# An antibody Fv at the helices and loops of a DUF1871 protein

The target, a DUF1871 domain-containing protein from Bacteroidota: MKNIIKGINQILAEWDPLDLGGDISSDEYQSYVPQIMKHIKNEKSLTYCLEQIFINNLETGYDRNNDEHKKKLAAVVEKIIKLQT

The starting Fv: VH: QVQLQQSGPGLVKPSQTLSLTCGISGDSVSNKLVIWNWLRQSPSRGLEWLGRTYYLGTWYNDYAVSMKSRITINPDTSRNQFSLQLNSVTPEDTAVYYCARRPRRGRPGVPAGFDVWGRGTLVTVSS VL: QSVLTQPPSASGTPGQRVTISCSGSSSFNEFIFVNWYQQVPGKPPKLLIYYNDERPSGVSDRFSGSKSGTSASLAISGLQSEDEADYYCEAYDASLGARVFGGGTKLTVL

Predicted starting complex, target first:
């Protein structure tokens, strides 16, 4: 439980969708971890969760019809799912 | 400590362009953690979001669907401000116009939502 | 006709608790956060509640927010005369791709 939570936060910080830089990004995505934890067992659900965070909270201009956006997000989803093995 | 100072004319004739400016002190228009917004408020329509500009390695703009054909929002990094231009105005565009700051970070304890507003500019569209 | 529906008015006496509701055209889901604003006549809106139930620094703990299935609520306990104002909810609307506001609730304090 604690290891998965810490791992998700680290993945979000490394991903750094706002391009804040290493030390700064470590704290800037923490609020999303509880919501992400609810969806870690289902890849489709987790993908949707991360898309909603991008659209509603971070407002990055994420476009579900943009293949480059989807590819980057899918890589993050894969990392989070792998934490469970 | 972040403050927004609005300027621009309060009277605009129909078919002309409404033009407003929002100056920023205590923050930067190019701050990646923040989205800069224009809104308006009228008795008939209440509060309406008009559009936004933000920096994420390059500049982005998003506009309300109802406004897309007439609206432009421009950042100006050298003056640390952002502007609103609304073309082809009608009396229906009479409103108090606001600029507002909206943080977009997921850090605990940091507000989300429109946390700093300009004082508002009443713009009347009349002959 | 606002995308978010609020009662047009509410009232109470000093010391009472009042609630103001906010509902969308469809149920709020876990990804839709509701914010609340207070607006005193002649002034811009002021952020009162964000992320459904969080208070910015400087906002009294007499104000609280909640969200459940179909709606969100703002509660004001220990009502005071300075609470007389307009209150707006705000949320993201996916169909519009935009932030939308409720029509506002005018709170009258006796």
């Amino acid at each position: 439980m604690k290891n998965i939570i810490k791992g998700i936060n680290q993945i979000l910080a490394e991903w750094d969708p706002l391009d804040l830089g290493g030390d700064i990004s470590s704290d800037e995505y923490q609020s999303y971890v509880p919501q992400i934890m609810k969806h870690i067992k289902n890849e489709k659900s987790l993908t949707y969760c991360l898309e909603q965070i991008f659209i509603n909270n971070l407002e990055t201009g994420y476009d579900r019809n943009n293949d480059e956006h989807k590819k980057k997000l899918a890589a993050v989803v894969e990392k989070i799912i792998k934490l469970q093995t | 400590q972040v403050q927004l100072q609005q300027s621009g004319p309060g009277l605009v004739k129909p078919s002309q362009t409404l033009s407003l400016t929002c100056g920023i002190s205590g923050d930067s228009v190019s701050n990646k953690l923040v989205i800069w917004n224009w809104l308006r408020q009228s008795p008939s329509r209440g509060l309406e979001w008009l559009g936004r500009t933000y920096y994420l390695g390059t500049w982005y703009n998003d506009y309300a669907v109802s406004m897309k054909s007439r609206i432009t929002i421009n950042p100006d990094t050298s003056r640390n401000q952002f502007s609103l231009q609304l073309n082809s105005v009608t009396p229906e565009d009479t409103a108090v116009y606001y600029c507002a700051r909206r943080p977009r970070r997921g850090r605990p304890g940091v507000p989300a939502g429109f946390d700093v507003w300009g004082r508002g500019t009443l713009v009347t569209v009349s002959s | 006709q606002s995308v978010l529906t609020q009662p047009p008015s509410a009232s109470g006496t000093p010391g009472q608790r009042v609630t103001i509701s906010c509902s969308g055209s469809s149920s709020f889901n876990e990804f839709i956060f509701v914010n609340w604003y207070q607006q005193v006549p002649g002034k811009p809106p002021k952020l009162l509640i964000y992320y459904n139930d969080e208070r910015p620094s400087g906002v009294s703990d007499r104000f609280s927010g909640s969200k459940s299935g179909t709606s969100a609520s703002l509660a004001i306990s220990g009502l005071q005369s300075e609470d007389e104002a307009d209150y707006y909810c705000e949320a993201y609307d996916a169909s519009l791709g935009a932030r939308v506001f409720g029509g506002g609730t005018k709170l009258t304090v006796l």

The site combined target helices, bearing Glu28, Gln35, Tyr48 and Asn57, with loops at Pro17–Leu20 and Glu59–Gly61. Numbering is sequential along each chain; binder residues are marked VH or VL, and unmarked ones belong to the target. Each mutant was compared with the parent, the best design up to that point. All structures and binding effects here are computed estimates that only experiments could confirm.

## Contacts across the loops and helices

The first mutant combined VH L33E and VH R104M. VH Leu33 had rested on Leu20, while VH Arg104 lay against Leu18 and hydrogen-bonded to the Glu59 backbone. The pair was predicted to diminish binding sharply, and no reliable pose emerged. Glutamate probably suited a hydrophobic neighbor poorly, and methionine's side chain cannot donate arginine's hydrogen bond.

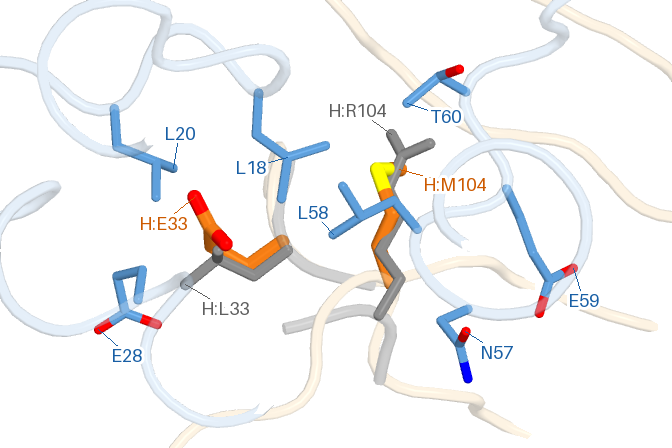
VH R104M and VH L33E, overlaid on the parent's pose near Leu18, Leu20 and Glu59, with old side chains gray, new ones orange and target residues blue. In every panel, a dashed line is a polar contact in that particular model; the text follows the consensus of the predictions, so the two can differ.

VH R107N and VL F31A came next. VH Arg107 had formed a salt bridge with Glu28; VL Phe31 nestled against Gln35, Tyr48, Cys49 and Gln52, its backbone bonding to Asn56. These changes were predicted to impair binding severely. The complex could not be placed with confidence, plausibly because a charge pair and a broad aromatic contact vanished together.

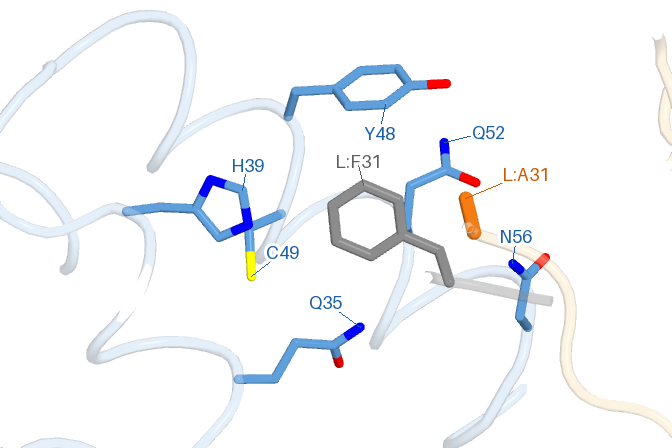
VL F31A, overlaid on the parent's pose beside Gln35, Tyr48, Cys49 and Gln52.

VL F31S altered the same ring, alongside VL R99N, which replaced an arginine bonded to Glu59 and the Asn56 backbone. Binding was predicted to diminish. The pose was uncertain, but serine seemed too small to cover the phenylalanine's patch, and asparagine lacked the charge for a salt bridge.

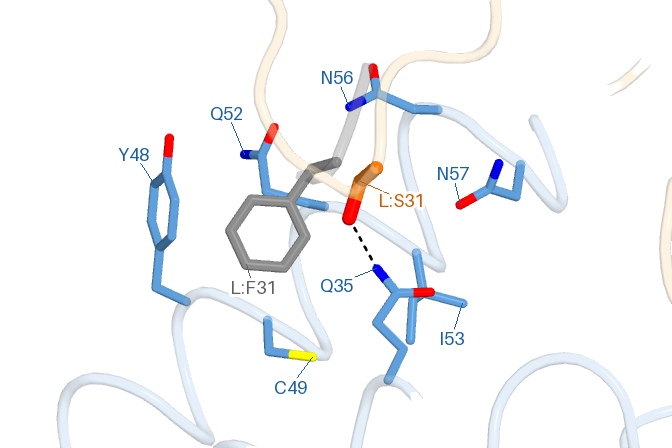
VL F31S near Gln35, Tyr48, Gln52 and Asn56.

VH L56V shortened a leucine touching Leu18 and Thr60, while VL E30Y replaced a glutamate that hydrogen-bonded to His39 and, through its backbone, Gln35. This mutant was predicted to impair binding greatly and yielded no dependable pose. Valine may have fallen short, or tyrosine may have fitted the polar site badly.

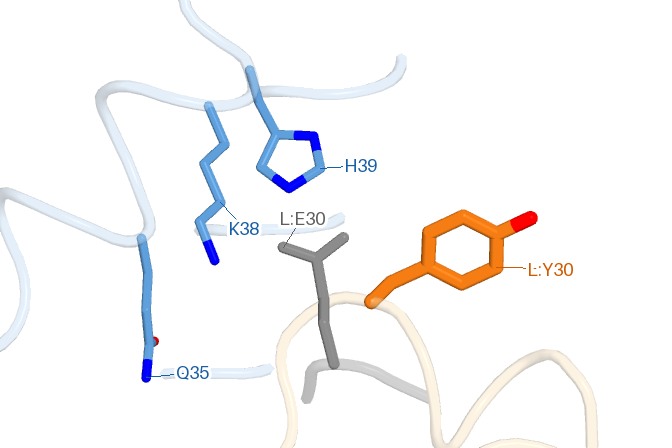
VL E30Y beside Gln35, Lys38 and His39.

## The rim of the site

VH Y54R was paired with VH P108A. The tyrosine had only grazed Glu59, Thr60 and Gly61, and the proline rested on Gln30. Predicted binding was essentially unchanged, so the parent stayed. VH Arg54 bonded to the Glu59 backbone, but VH Ala108 made no lasting contact and VH Gly106 lost its bond to Gln30. Gains and losses may have cancelled.

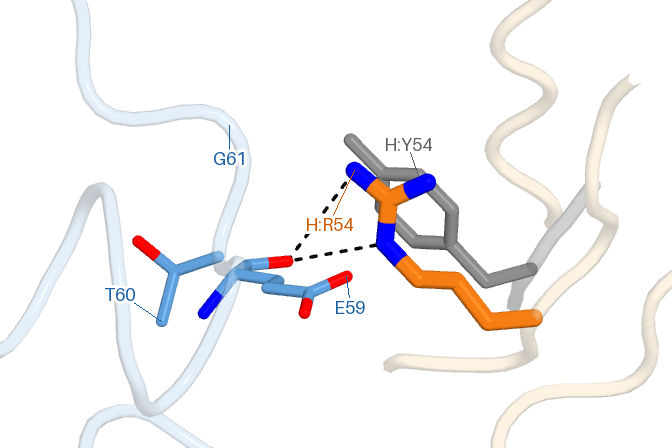
VH Y54R next to Glu59, Thr60 and Gly61.

VH K32D reversed the charge of a lysine that gripped Asp19 by a salt bridge and a bond to its backbone. With it came VL E30H, at the contact with Gln35 and His39. A steep drop in binding was predicted, with no trustworthy pose. Aspartate would be expected to repel Asp19, although losing the VL glutamate could also have mattered.

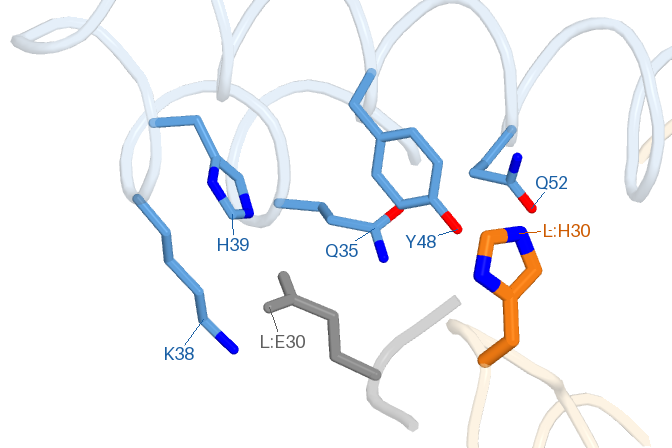
VL E30H, overlaid on the parent's pose near Gln35, Lys38 and His39.

VH Y54L and VL I32L changed two marginal contacts, the tyrosine skimming Glu59–Gly61 and the isoleucine brushing Asn56. Together they were predicted to impair binding. The pose was unresolved, and such faint original contacts offered little explanation.

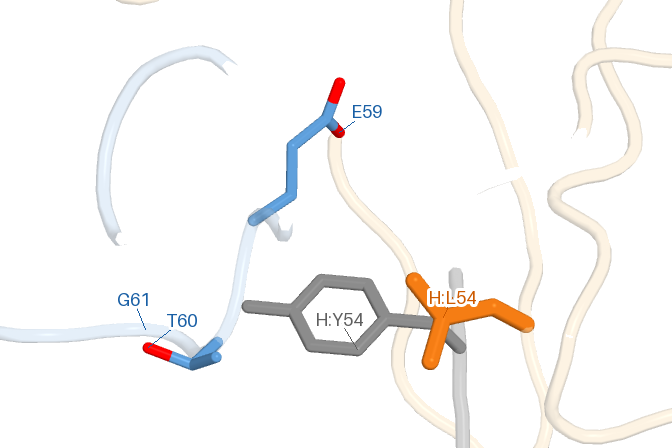
VH Y54L beside Glu59, Thr60 and Gly61.

## Around CDR-H3 and Asn57–Gly61

VH V29I accompanied VH G106I. The valine had no steady target contact, and the glycine used its backbone to bond with Gln30 and Ser31. The combination was predicted to boost binding substantially and became the parent.

VH Ile106 kept a backbone bond to Ser31 and packed against Glu28 and Tyr29, while neighboring VH Arg105 gained a backbone bond to Asn57. Some packing on Leu20, Glu59 and Thr60 was lost. Filling space beside the helix was a likely benefit, though VH Ile29, still not engaging the target, could have helped indirectly.

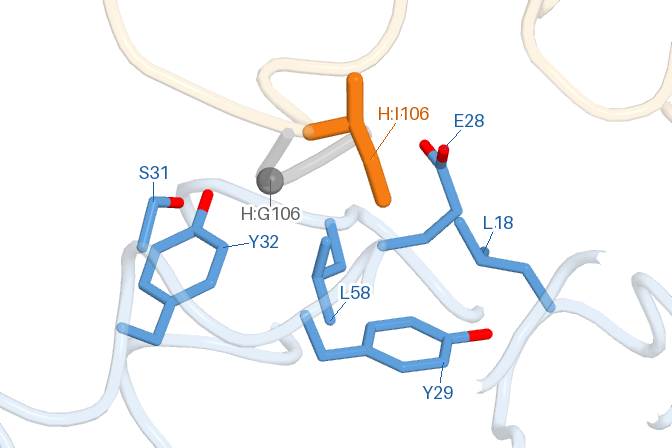
VH G106I among Leu18, Glu28, Tyr29, Ser31 and Tyr32.

VH R102K swapped an arginine that packed and paired with Glu59, and VL G97D replaced a glycine with no stable contact. They were predicted to improve binding, and both were carried forward. VH Lys102 preserved the salt bridge, VL Asp97 stayed unengaged, and VH Leu56 regained Thr60, while VL Arg99 released Asn56 and Glu59. Lysine apparently supplied the needed charge, but the contacts did not clearly explain the gain.

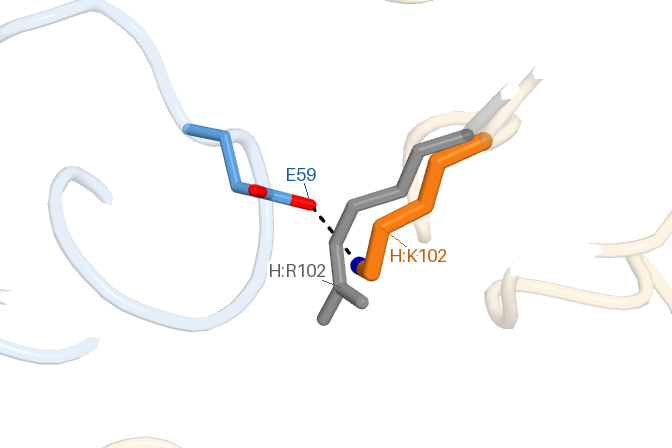
VH R102K beside Glu59.

VH Y54G removed a ring that by now lay on Thr60, and VL F33H replaced one lying on Asn57. This mutant was predicted to boost binding and took over as parent. VL His33 hydrogen-bonded to Asn57, a natural match for an amide. VH Gly54 made no steady contact, but VH Tyr60 now packed on Thr60 and Gly61 and bonded to the Glu59 backbone, perhaps using the vacated room. Either substitution could have contributed.

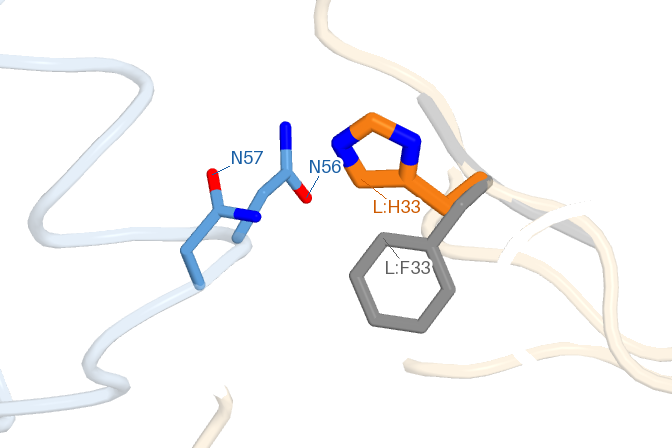
VL F33H next to Asn56 and Asn57.

VH P103D and VL Y51A replaced a proline at the fringe of Glu59 and a tyrosine hydrogen-bonded to Asn57. The pair was predicted to diminish binding. Neither new residue held the target, and VH Arg105 lost Tyr32 and Asn57. Added salt bridges from VH Arg105 to Glu28 and VL Arg99 to Glu59 seemingly could not offset the weaker hold on Asn57.

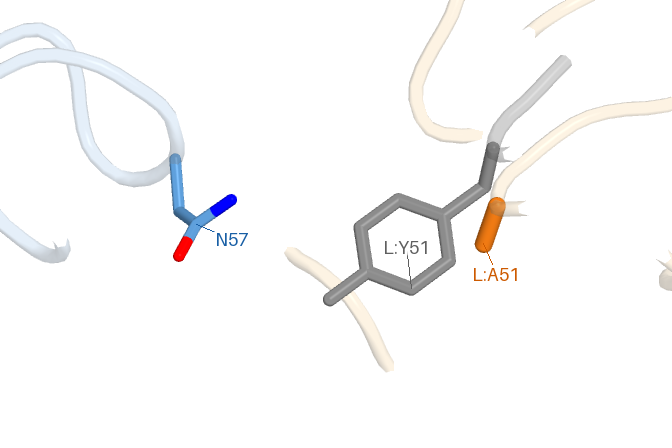
VL Y51A near Asn57.

## Leu18 and the helical face

VH L56F enlarged the leucine on Leu18 and Thr60, while VL I32A trimmed the isoleucine brushing Asn56. They were predicted to impair binding severely. VH Phe56 kept the same partners and VL Ala32 lost its faint contact, too little to explain so large an effect. The ring may have fitted awkwardly, or the isoleucine may have braced its own loop.

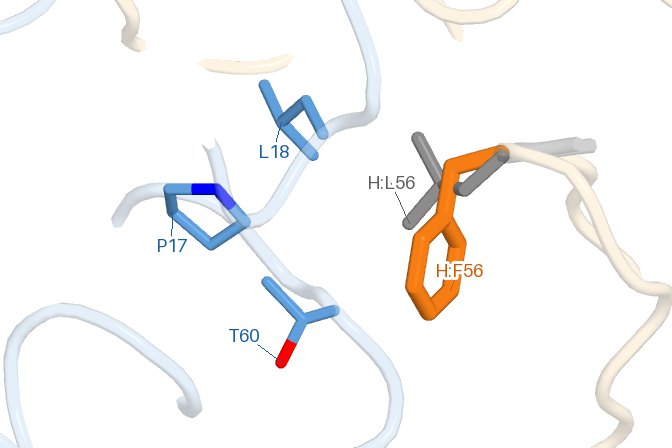
VH L56F beside Pro17, Leu18 and Thr60.

VL I32L returned with VL Y51K, altering the light touch on Asn56 and the hydrogen bond to Asn57. Again, binding was predicted to diminish. VL Leu32 still grazed Asn56, but VL Lys51 failed to engage Asn57, and VH Arg105 stopped packing there. As with alanine at VL 51, new salt bridges elsewhere did not appear to compensate.

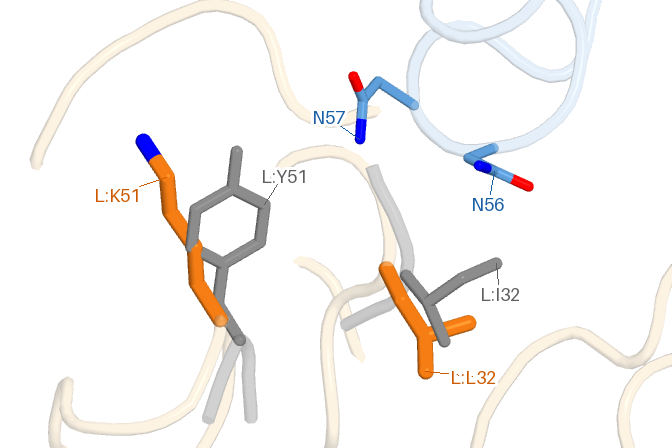
VL Y51K and VL I32L near Asn56 and Asn57.

VH L33I changed a leucine now barely reaching Leu18 and Leu20, and VL F31G removed the ring on Gln35, Tyr48, Cys49 and Gln52. The result was predicted to impair binding. VH Ile33 still skimmed Leu20, whereas VL Gly31 retained only the backbone bond to Asn56. Lost aromatic packing was the likelier cause, consistent with the alanine and serine mutants.

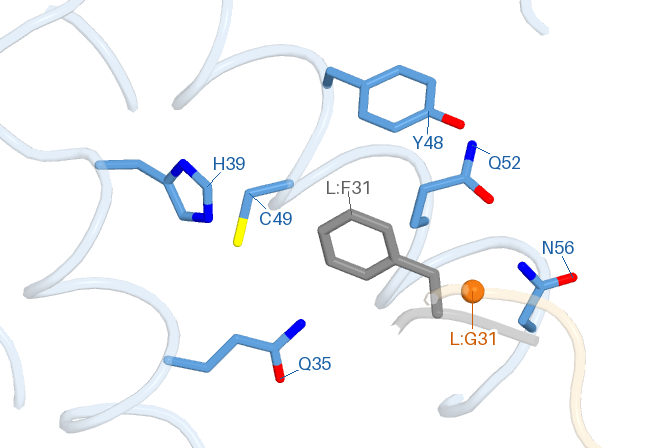
VL F31G facing Gln35, Tyr48, Cys49, Gln52 and Asn56.

VH P103L and VH P108I replaced prolines that grazed Glu59 and rested on Ser31, respectively. The substitutions were predicted to diminish binding. VH Leu103 remained marginal, and VH Ile108 lost Ser31. Alanine had been tolerated at VH 108 earlier, so isoleucine's bulk or lost rigidity at VH 103 may have been responsible.

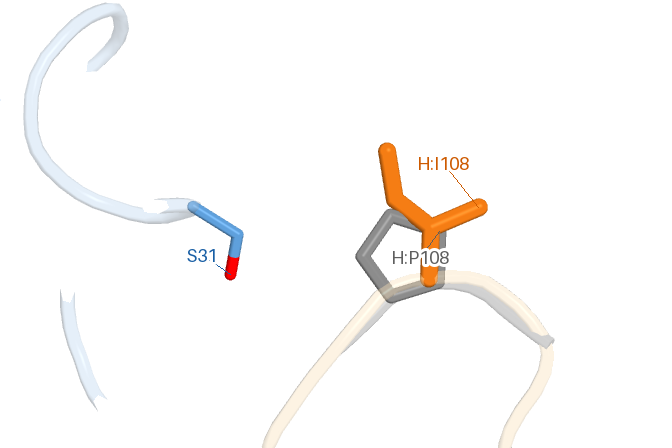
VH P108I near Ser31.

## The whole interface

The best design carried VH V29I, Y54G, R102K and G106I with VL F33H and G97D. It had a confidently modelled interface and was predicted to bind far better than the starting Fv.

Its sequence: VH: QVQLQQSGPGLVKPSQTLSLTCGISGDSISNKLVIWNWLRQSPSRGLEWLGRTGYLGTWYNDYAVSMKSRITINPDTSRNQFSLQLNSVTPEDTAVYYCARKPRRIRPGVPAGFDVWGRGTLVTVSS VL: QSVLTQPPSASGTPGQRVTISCSGSSSFNEFIHVNWYQQVPGKPPKLLIYYNDERPSGVSDRFSGSKSGTSASLAISGLQSEDEADYYCEAYDASLDARVFGGGTKLTVL

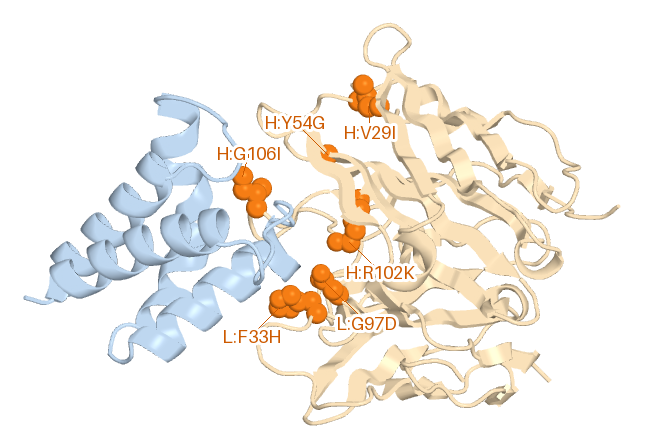
The final complex, with the target pale blue, the binder pale orange and side chains that differ from the start as orange spheres.

Because substitutions came in pairs, preferences at single positions remain inferences. The predictions favored positive charges facing the target's acids: VH Lys32 at Asp19, VH Arg107 at Glu28, and VH Arg52 and Lys102 at Glu59. They favored an aromatic ring at VL 31 against Tyr48 and its neighbors, with aliphatic packing from VH Leu56 and Ile106 around Leu18. Polar groups were best met by hydrogen bonds: VL Glu30 at Gln35 and His39, VL His33 and Tyr51 at Asn57, and VH Arg104 and Tyr60 at the Glu59 backbone, with glycine at VH 54 possibly making room.

The predictions argued against shrinking VL Phe31, placing an acid opposite Asp19, resizing VH Leu56, or trading bonds to Asn57 for extra salt bridges. They also favored leaving VL Ile32 and VH Pro103 alone, however lightly those residues touched the target.